Client: The target is an ArsR family transcriptional regulator: MKQCMAEIPRVCSGDIPLYDSAETERLAITAKALSDPIRIQMVHFLQNRSDLCTCEFEELLGLAQSKVSYHLKILLQAELIEREIHGSWSHYKLRNRDVLDKLKTLSLSRV

The starting design is an 85-residue minibinder: QTVAEDPIEIAEMIPYFYEVMPVLDVIAQKILNEDPNPKLRKLAAEILDDLKKSEKEFKKIMKKNMKKVKAKAKRVAAGLPPPNQ

Structure prediction before any mutation:
């Protein structure tokens, strides 16, 4: 059956596929990491670029280094991004470039 | 590659948040109501709380933008040029 959000475009619970226990846990961890506008914005920036360092995120978001590092840690722990060392700088890139597209595909299947 | 802080942050968040947040809500609701693992149900509750906070912020953004949209519509209906392009 269906349970839809009345004030936002409808995505009904019956339309989200059931997963086994390990897949459900991964999906929950991903959902938690993306339940913040800043982290969605960080993923969006990385979809359009090969990688970014902390200072580039600071400039793009207008946030202090500690706030950027806090959010990057959450994305790292969710395994949504990877950290690479380029010289003395940490650079971050998406592990899976289509994560937001996959979520949007679920949303679009609900017109 | 300098980005205007407030307008770009908000403008880029609205389309993704509008498209993604409903799916995250459904995922969390399904886990909260159906998953046998209490740790996952707790995480789902945290996700829903985060989404409520984010939805409140999104609604504030939308109300502010609706005032701008309504003001622009009034000018167009009155035959005035659009506000500063």
């Amino acid at each position: 059956m269906k349970q839809c959000m009345a004030e936002i475009p409808r995505v009904c619970s019956g339309d989200i596929p059931l997963y086994d226990s390990a897949e459900t846990e991964r999906l929950a961890i991903t959902a938690k990491a993306l339940s913040d506008p800043i982290r969605i914005q960080m993923v969006h920036f990385l979809q359009n670029r090969s990688d970014l360092c902390t200072c580039e995120f600071e400039e793009l978001l207008g946030l202090a280094q500690s706030k950027v590092s806090y959010h990057l840690k959450i994305l790292l722990q969710a395994e949504l991004i990877e950290r690479e060392i380029h010289g003395s700088w940490s650079h971050y890139k998406l592990r899976n470039r289509d994560v937001l597209d996959k979520l949007k595909t679920l949303s679009l299947s609900r017109v | 590659q300098t980005v205007a802080e407030d307008p770009i942050e908000i403008a880029e968040m609205i389309p993704y948040f509008y498209e993604v947040m409903p799916v995250l809500d459904v995922i969390a609701q399904k886990i909260l109501n159906e998953d046998p693992n209490p740790k996952l149900r707790k995480l789902a509750a945290e996700i829903l709380d985060d989404l409520k906070k984010s939805e409140k912020e999104f609604k504030k953004i939308m109300k502010k933008n609706m005032k701008k949209v309504k003001a622009k519509a009034k000018r167009v209906a009155a035959g005035l040029p659009p506000p500063n392009q």

How does it sit?

Consultant: All structures and binding effects here come from computation, not measurement. The binder's first helix lays Tyr16, Phe17, Leu24 and Ile31 along a largely nonpolar stretch including target Ile40, Leu34, Ala31 and Ala28. Its second helix adds Leu43 and Ile47. Binder Glu19 and Asp50 form salt bridges with target Lys104 and Lys32, respectively.

Client: Can a mutant with aspartate in place of Glu5, leucine in place of Glu19, lysine in place of Ile31 and leucine in place of Asn33 out-bind it?

Consultant: No, it is predicted to fall far short, with no reliable placement. Losing the bridge to target Lys104 and putting charge beside target Ala28 are plausible causes.

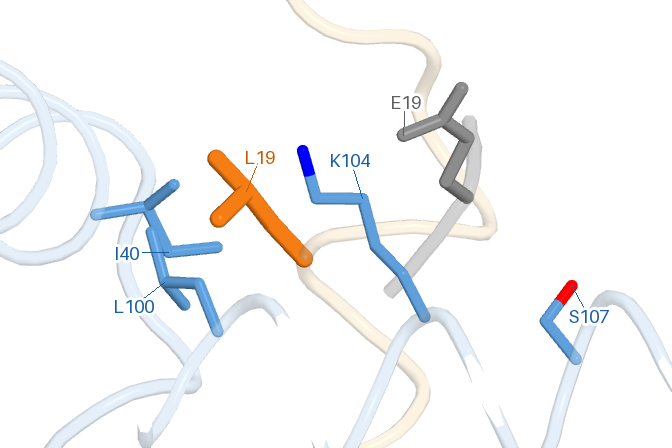
Leucine (orange) in place of Glu19 (gray), overlaid on the earlier pose near target Lys104 and Ser107 (blue). The close-ups each come from a single predicted structure, whose polar contacts are dashed; only those that persist from model to model count as bonds in the text.

Client: What is your estimate for glutamine in place of Glu9, alanine in place of Tyr16, tyrosine in place of Met21 and alanine in place of Leu40?

Consultant: They weaken predicted binding. Ala16 keeps target His44 but loses Ile40, Leu100 and Lys104, while Ala40 leaves target Glu25. The smaller side chains probably sacrifice useful packing.

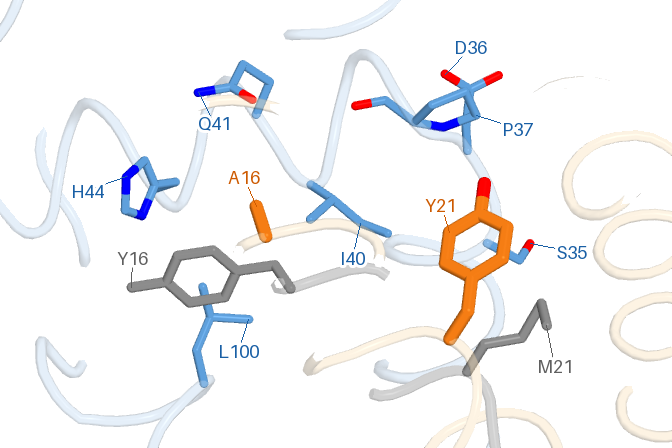
Alanine in place of Tyr16 and tyrosine in place of Met21, with target Ile40 and His44.

Client: True or false: alanine in place of both Val23 and Val26 would improve binding.

Consultant: True, as modelled, and this becomes the working design. Ala23 trades target Val11 and Leu106 for Leu103, while Ala26 retains target Val11 and Ile16. Less bulk may let the helix settle, and alanine suits helices better than valine.

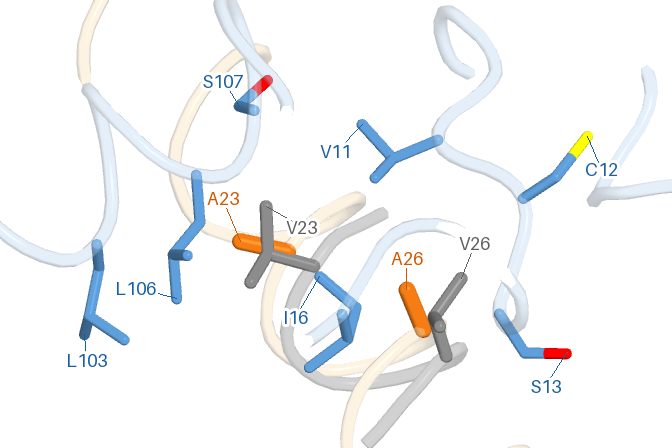
Alanine in place of Val23 and Val26, with target Val11, Ile16 and Leu103.

Client: Briefly, what about glutamine in place of Glu19 with phenylalanine in place of Ile31?

Consultant: They greatly impair predicted binding. Gln19 still touches target Lys104 but loses the salt bridge and the hydrogen bond to target Ser107. Phe31 additionally reaches target Leu27, yet the binder shifts, perhaps to accommodate the ring.

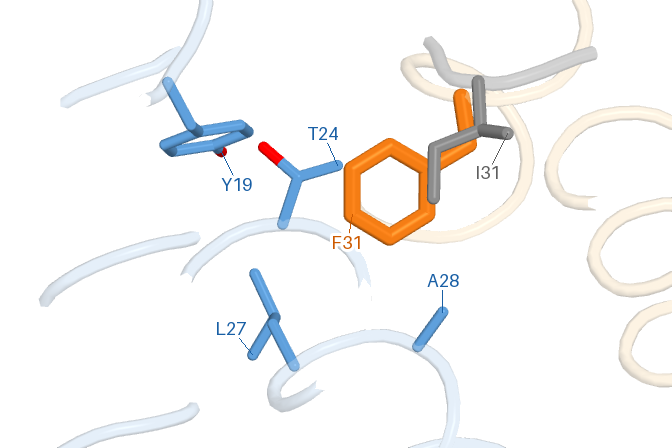
Phenylalanine in place of Ile31 near target Leu27 and Ala28, with the old binder overlaid on the new pose.

Client: Classify this mutant: glutamine in place of Glu9 and Asn33, leucine in place of Met13, asparagine in place of Ser54.

Consultant: Neutral for predicted affinity, so it is not kept. Leu13 holds target Gln41 but loses His44, and Asn54 preserves serine's hydrogen bond to the backbone of target Ser35.

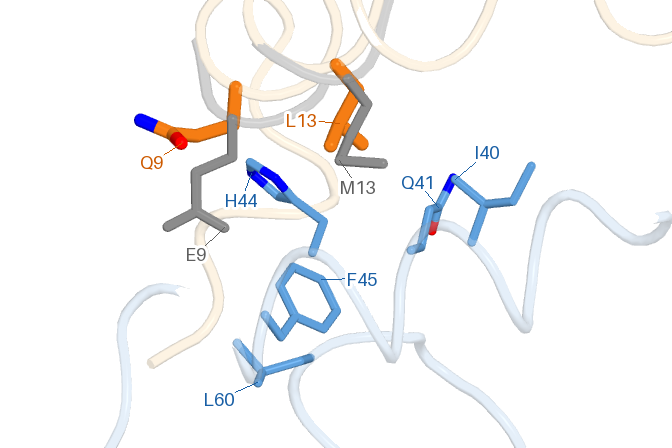
Leucine in place of Met13 and glutamine in place of Glu9, with target Gln41 and His44.

Client: Is binding stronger with methionine in place of Leu24, tyrosine in place of Ile31, aspartate in place of Leu43 and histidine in place of Glu55?

Consultant: No, it is predicted to be far weaker, and no dependable arrangement emerges. Binder Ile31 and Leu43 both cover target Ala28, where a bulky ring or a buried charge may fit poorly.

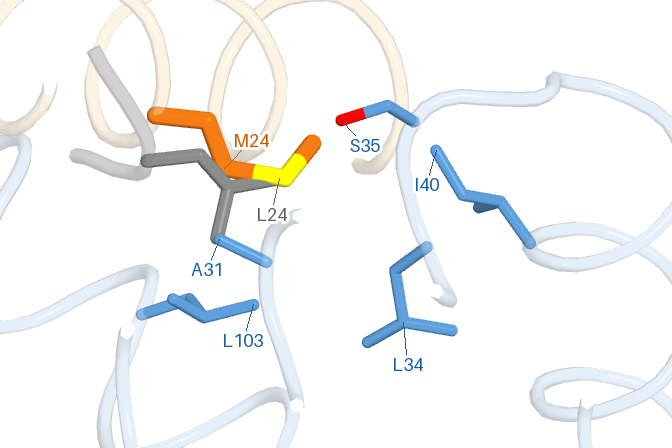
Methionine in place of Leu24, with target Ala31, Leu34 and Leu103.

Client: Can serine in place of Tyr16 with histidine in place of Ser54 beat the working design?

Consultant: No, the prediction is a tie, so neither stays. Ser16 only grazes the target, while His54 hydrogen-bonds to target Asp36 in a shifted pose. Gains and losses may cancel.

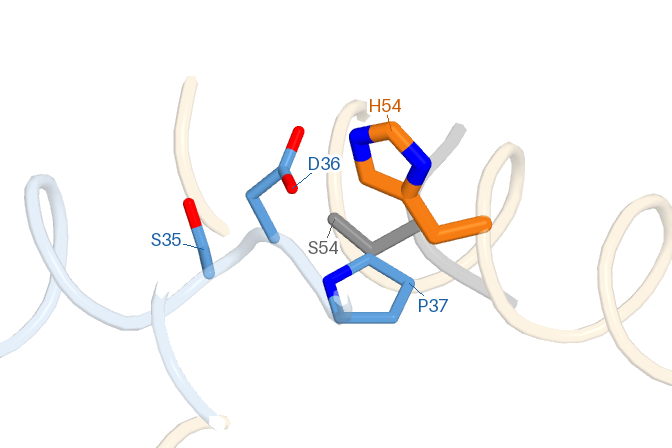
Histidine in place of Ser54, with target Ser35, Asp36 and Pro37.

Client: Would you estimate that tryptophan in place of Glu19 with valine in place of Leu24 strengthens, weakens or preserves binding?

Consultant: Weakens it, by this prediction. Trp19 lies against target Lys104 without pairing with its charge, and the shorter Val24 no longer reaches target Leu103.

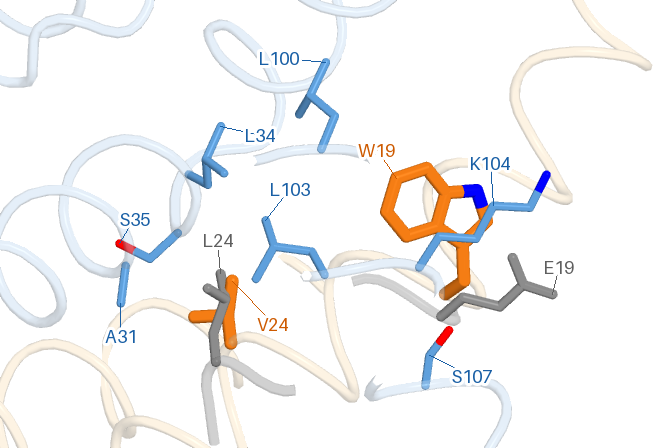
Tryptophan in place of Glu19 and valine in place of Leu24, with target Leu103 and Lys104.

Client: True or false: phenylalanine in place of Tyr16 with proline in place of Ala23 would outperform the working design.

Consultant: True, as predicted, and both carry forward. The binder shifts, with Phe16 meeting target Ile40, Val43, His44 and Gln47, and Pro23 touching target Leu103. A ring without the hydroxyl may suit that partly nonpolar patch. The gain comes despite Glu19 losing its salt bridge.

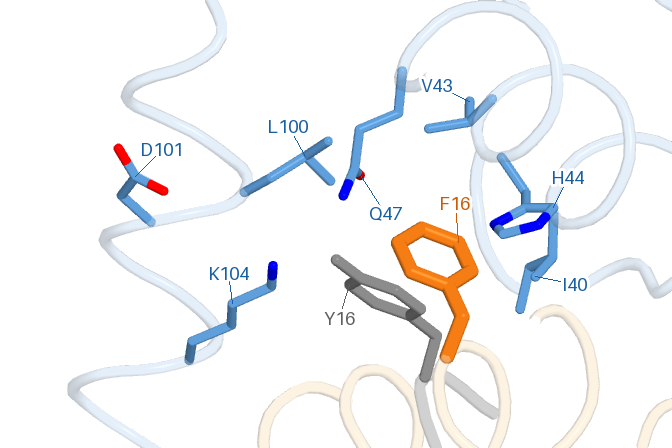
Phenylalanine in place of Tyr16, with target Ile40, Val43, His44 and Gln47.

Client: Briefly: histidine in place of Phe17, lysine in place of Glu19, and phenylalanine in place of Leu24 and Asn33?

Consultant: They severely impair predicted binding, leaving the placement uncertain. Lys19 may repel target Lys104, Phe24 may crowd target Ala31, and His17 is a more polar partner for target Ile40.

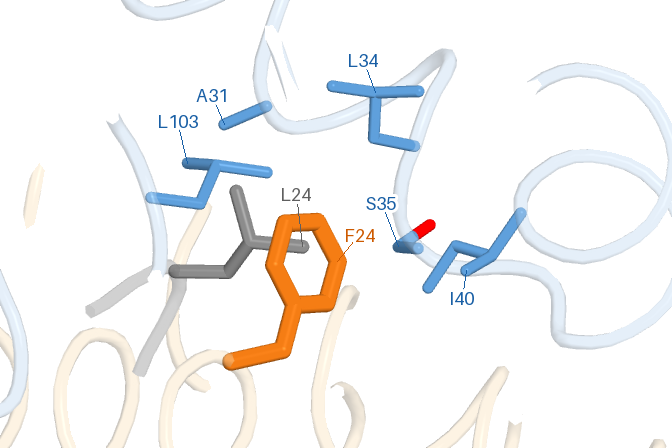
Phenylalanine in place of Leu24, with target Ala31, Leu34 and Leu103.

Client: How would you classify tyrosine in place of Ile14, aspartate in place of Glu19, asparagine in place of Glu34 and proline in place of Lys52?

Consultant: Strongly affinity-reducing, as modelled. Asp19 bridges to target Lys104 and Asn34 reaches target Ile16, but the binder moves and sheds contacts elsewhere. Pro52 makes no lasting target contact, though it may distort the second helix.

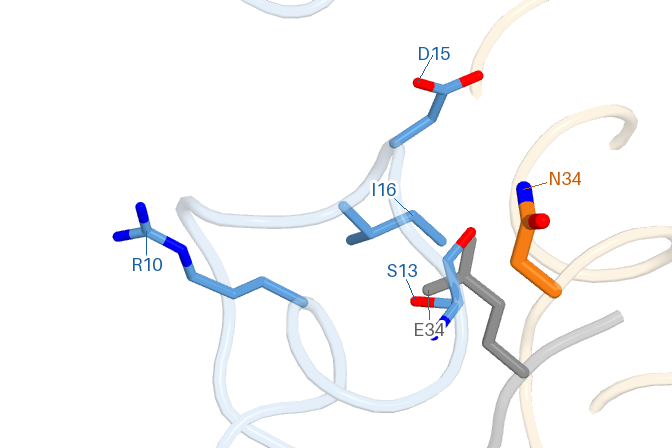
Asparagine in place of Glu34, with target Ser13 and Ile16.

Client: Is a mutant with glutamine in place of Glu57 and alanine in place of Lys67 a stronger binder?

Consultant: No, it is predicted to be equivalent, and is set aside. Gln57 rests on target Pro37 as glutamate does, suggesting the charge is dispensable. Binder position 67 stays out of the interface.

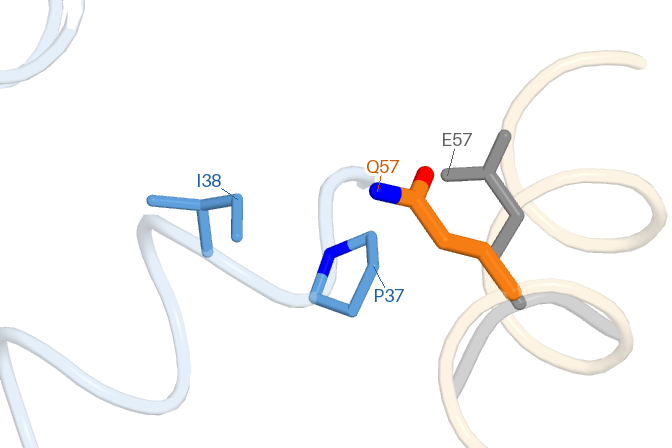
Glutamine in place of Glu57, with target Pro37 and Ile38.

Client: Can a mutant with alanine in place of both Pro23 and Lys67 out-bind the working design?

Consultant: No, it is expected to fall short. Ala23 keeps target Leu103 and adds Ser107, but the pose changes, and binder Met13 and Phe16 lose target His44. Since Ala67 appears harmless in the previous mutant, position 23 is the likelier cause.

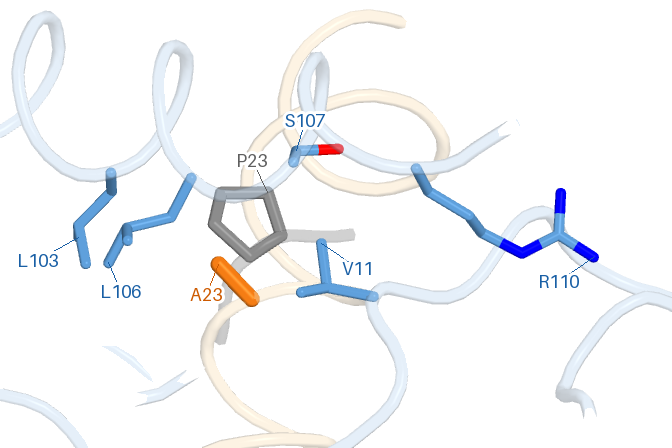
Alanine in place of Pro23, with target Leu103 and Ser107.

Client: Your best estimate for serine in place of Thr2, alanine in place of Pro22 and Pro23, and tyrosine in place of Glu34?

Consultant: They strengthen predicted binding, giving a new working design. Tyr34 gains target Val111, Phe16 adds target Leu100, and Glu19 recovers its salt bridge. Removing both prolines may regularize the helix, but no edit can be credited alone. Ala23's value seems to depend on its context.

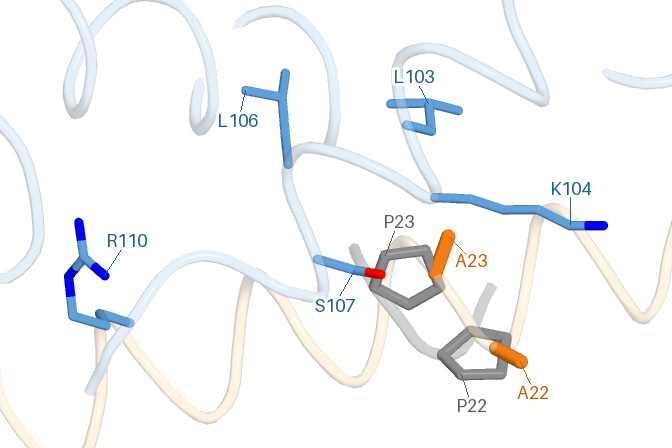
Alanine in place of Pro22 and Pro23, with target Leu103 and Lys104.

Client: True or false: binding improves with arginine in place of Gln1, asparagine in place of Glu9, threonine in place of Met13 and phenylalanine in place of Leu43.

Consultant: False, this mutant is predicted to underperform. Asn9 loses the hydrogen bond to target His44, and Thr13 loses target His44 and Phe45, probably for lack of reach. Phe43 keeps leucine's partners.

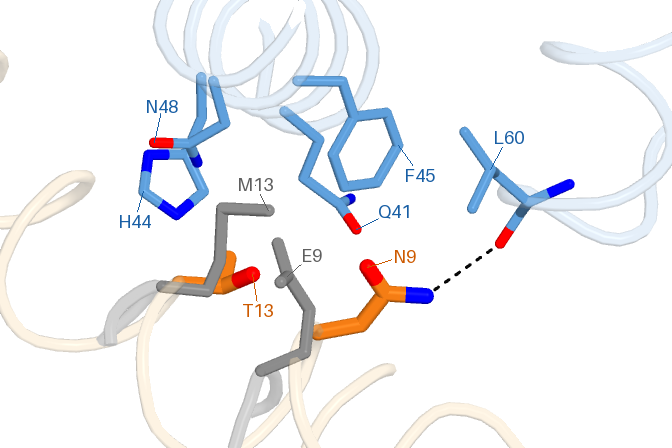
Threonine in place of Met13 and asparagine in place of Glu9, with target His44 and Phe45.

Client: Briefly: histidine in place of Ser2, with isoleucine in place of Val20?

Consultant: No appreciable effect on predicted binding, so neither is adopted. His2 hydrogen-bonds to target Glu59 and Ile20 adds target Leu103, while binder Ile27 loses target Leu106. Extra contacts need not bring a benefit.

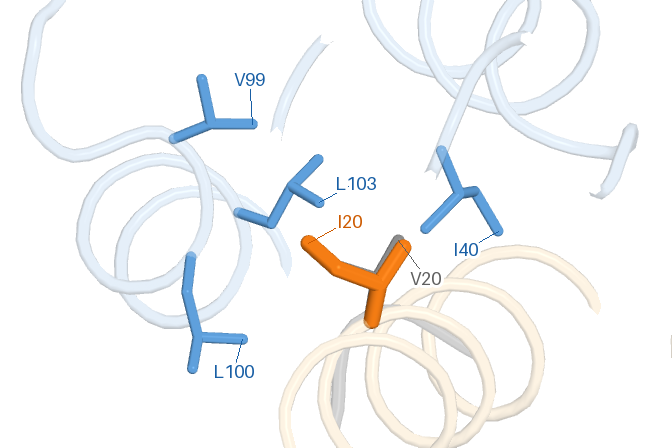
Isoleucine in place of Val20, with target Ile40, Leu100 and Leu103.

Client: Which design is best overall?

Consultant: The working design: QSVAEDPIEIAEMIPFFYEVMAALDAIAQKILNYDPNPKLRKLAAEILDDLKKSEKEFKKIMKKNMKKVKAKAKRVAAGLPPPNQ

It differs from the start by Ser2, Phe16, Ala22, Ala23, Ala26 and Tyr34, and is predicted to bind far better, with a confidently modelled interface.

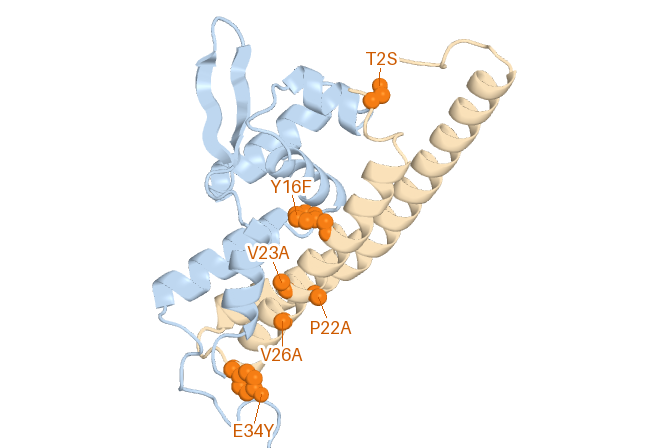
The final complex, with the target pale blue, the binder pale orange and changed side chains as orange spheres.

Client: What does this target want from a binder?

Consultant: The predictions favor a nonpolar face with polar edges. Binder Phe16, Phe17 and Val20 cover target Ile40, Leu24 spans target Ala31, Leu34 and Leu103, and aliphatic Ile31, Leu43 and Ile47 surround target Ala28. Small side chains suit binder positions 23 and 26, though the choice at 23 depends on accompanying edits.

At the edges, they favor acidic Glu19 and Asp50 facing target Lys104 and Lys32, and side chains at 9 and 13 long enough to reach target His44. They disfavor mutants that remove the acid at 19, resize Leu24, put charge or rings at 31, or place proline within the second helix. Those edits come in combinations, so each warning remains an inference.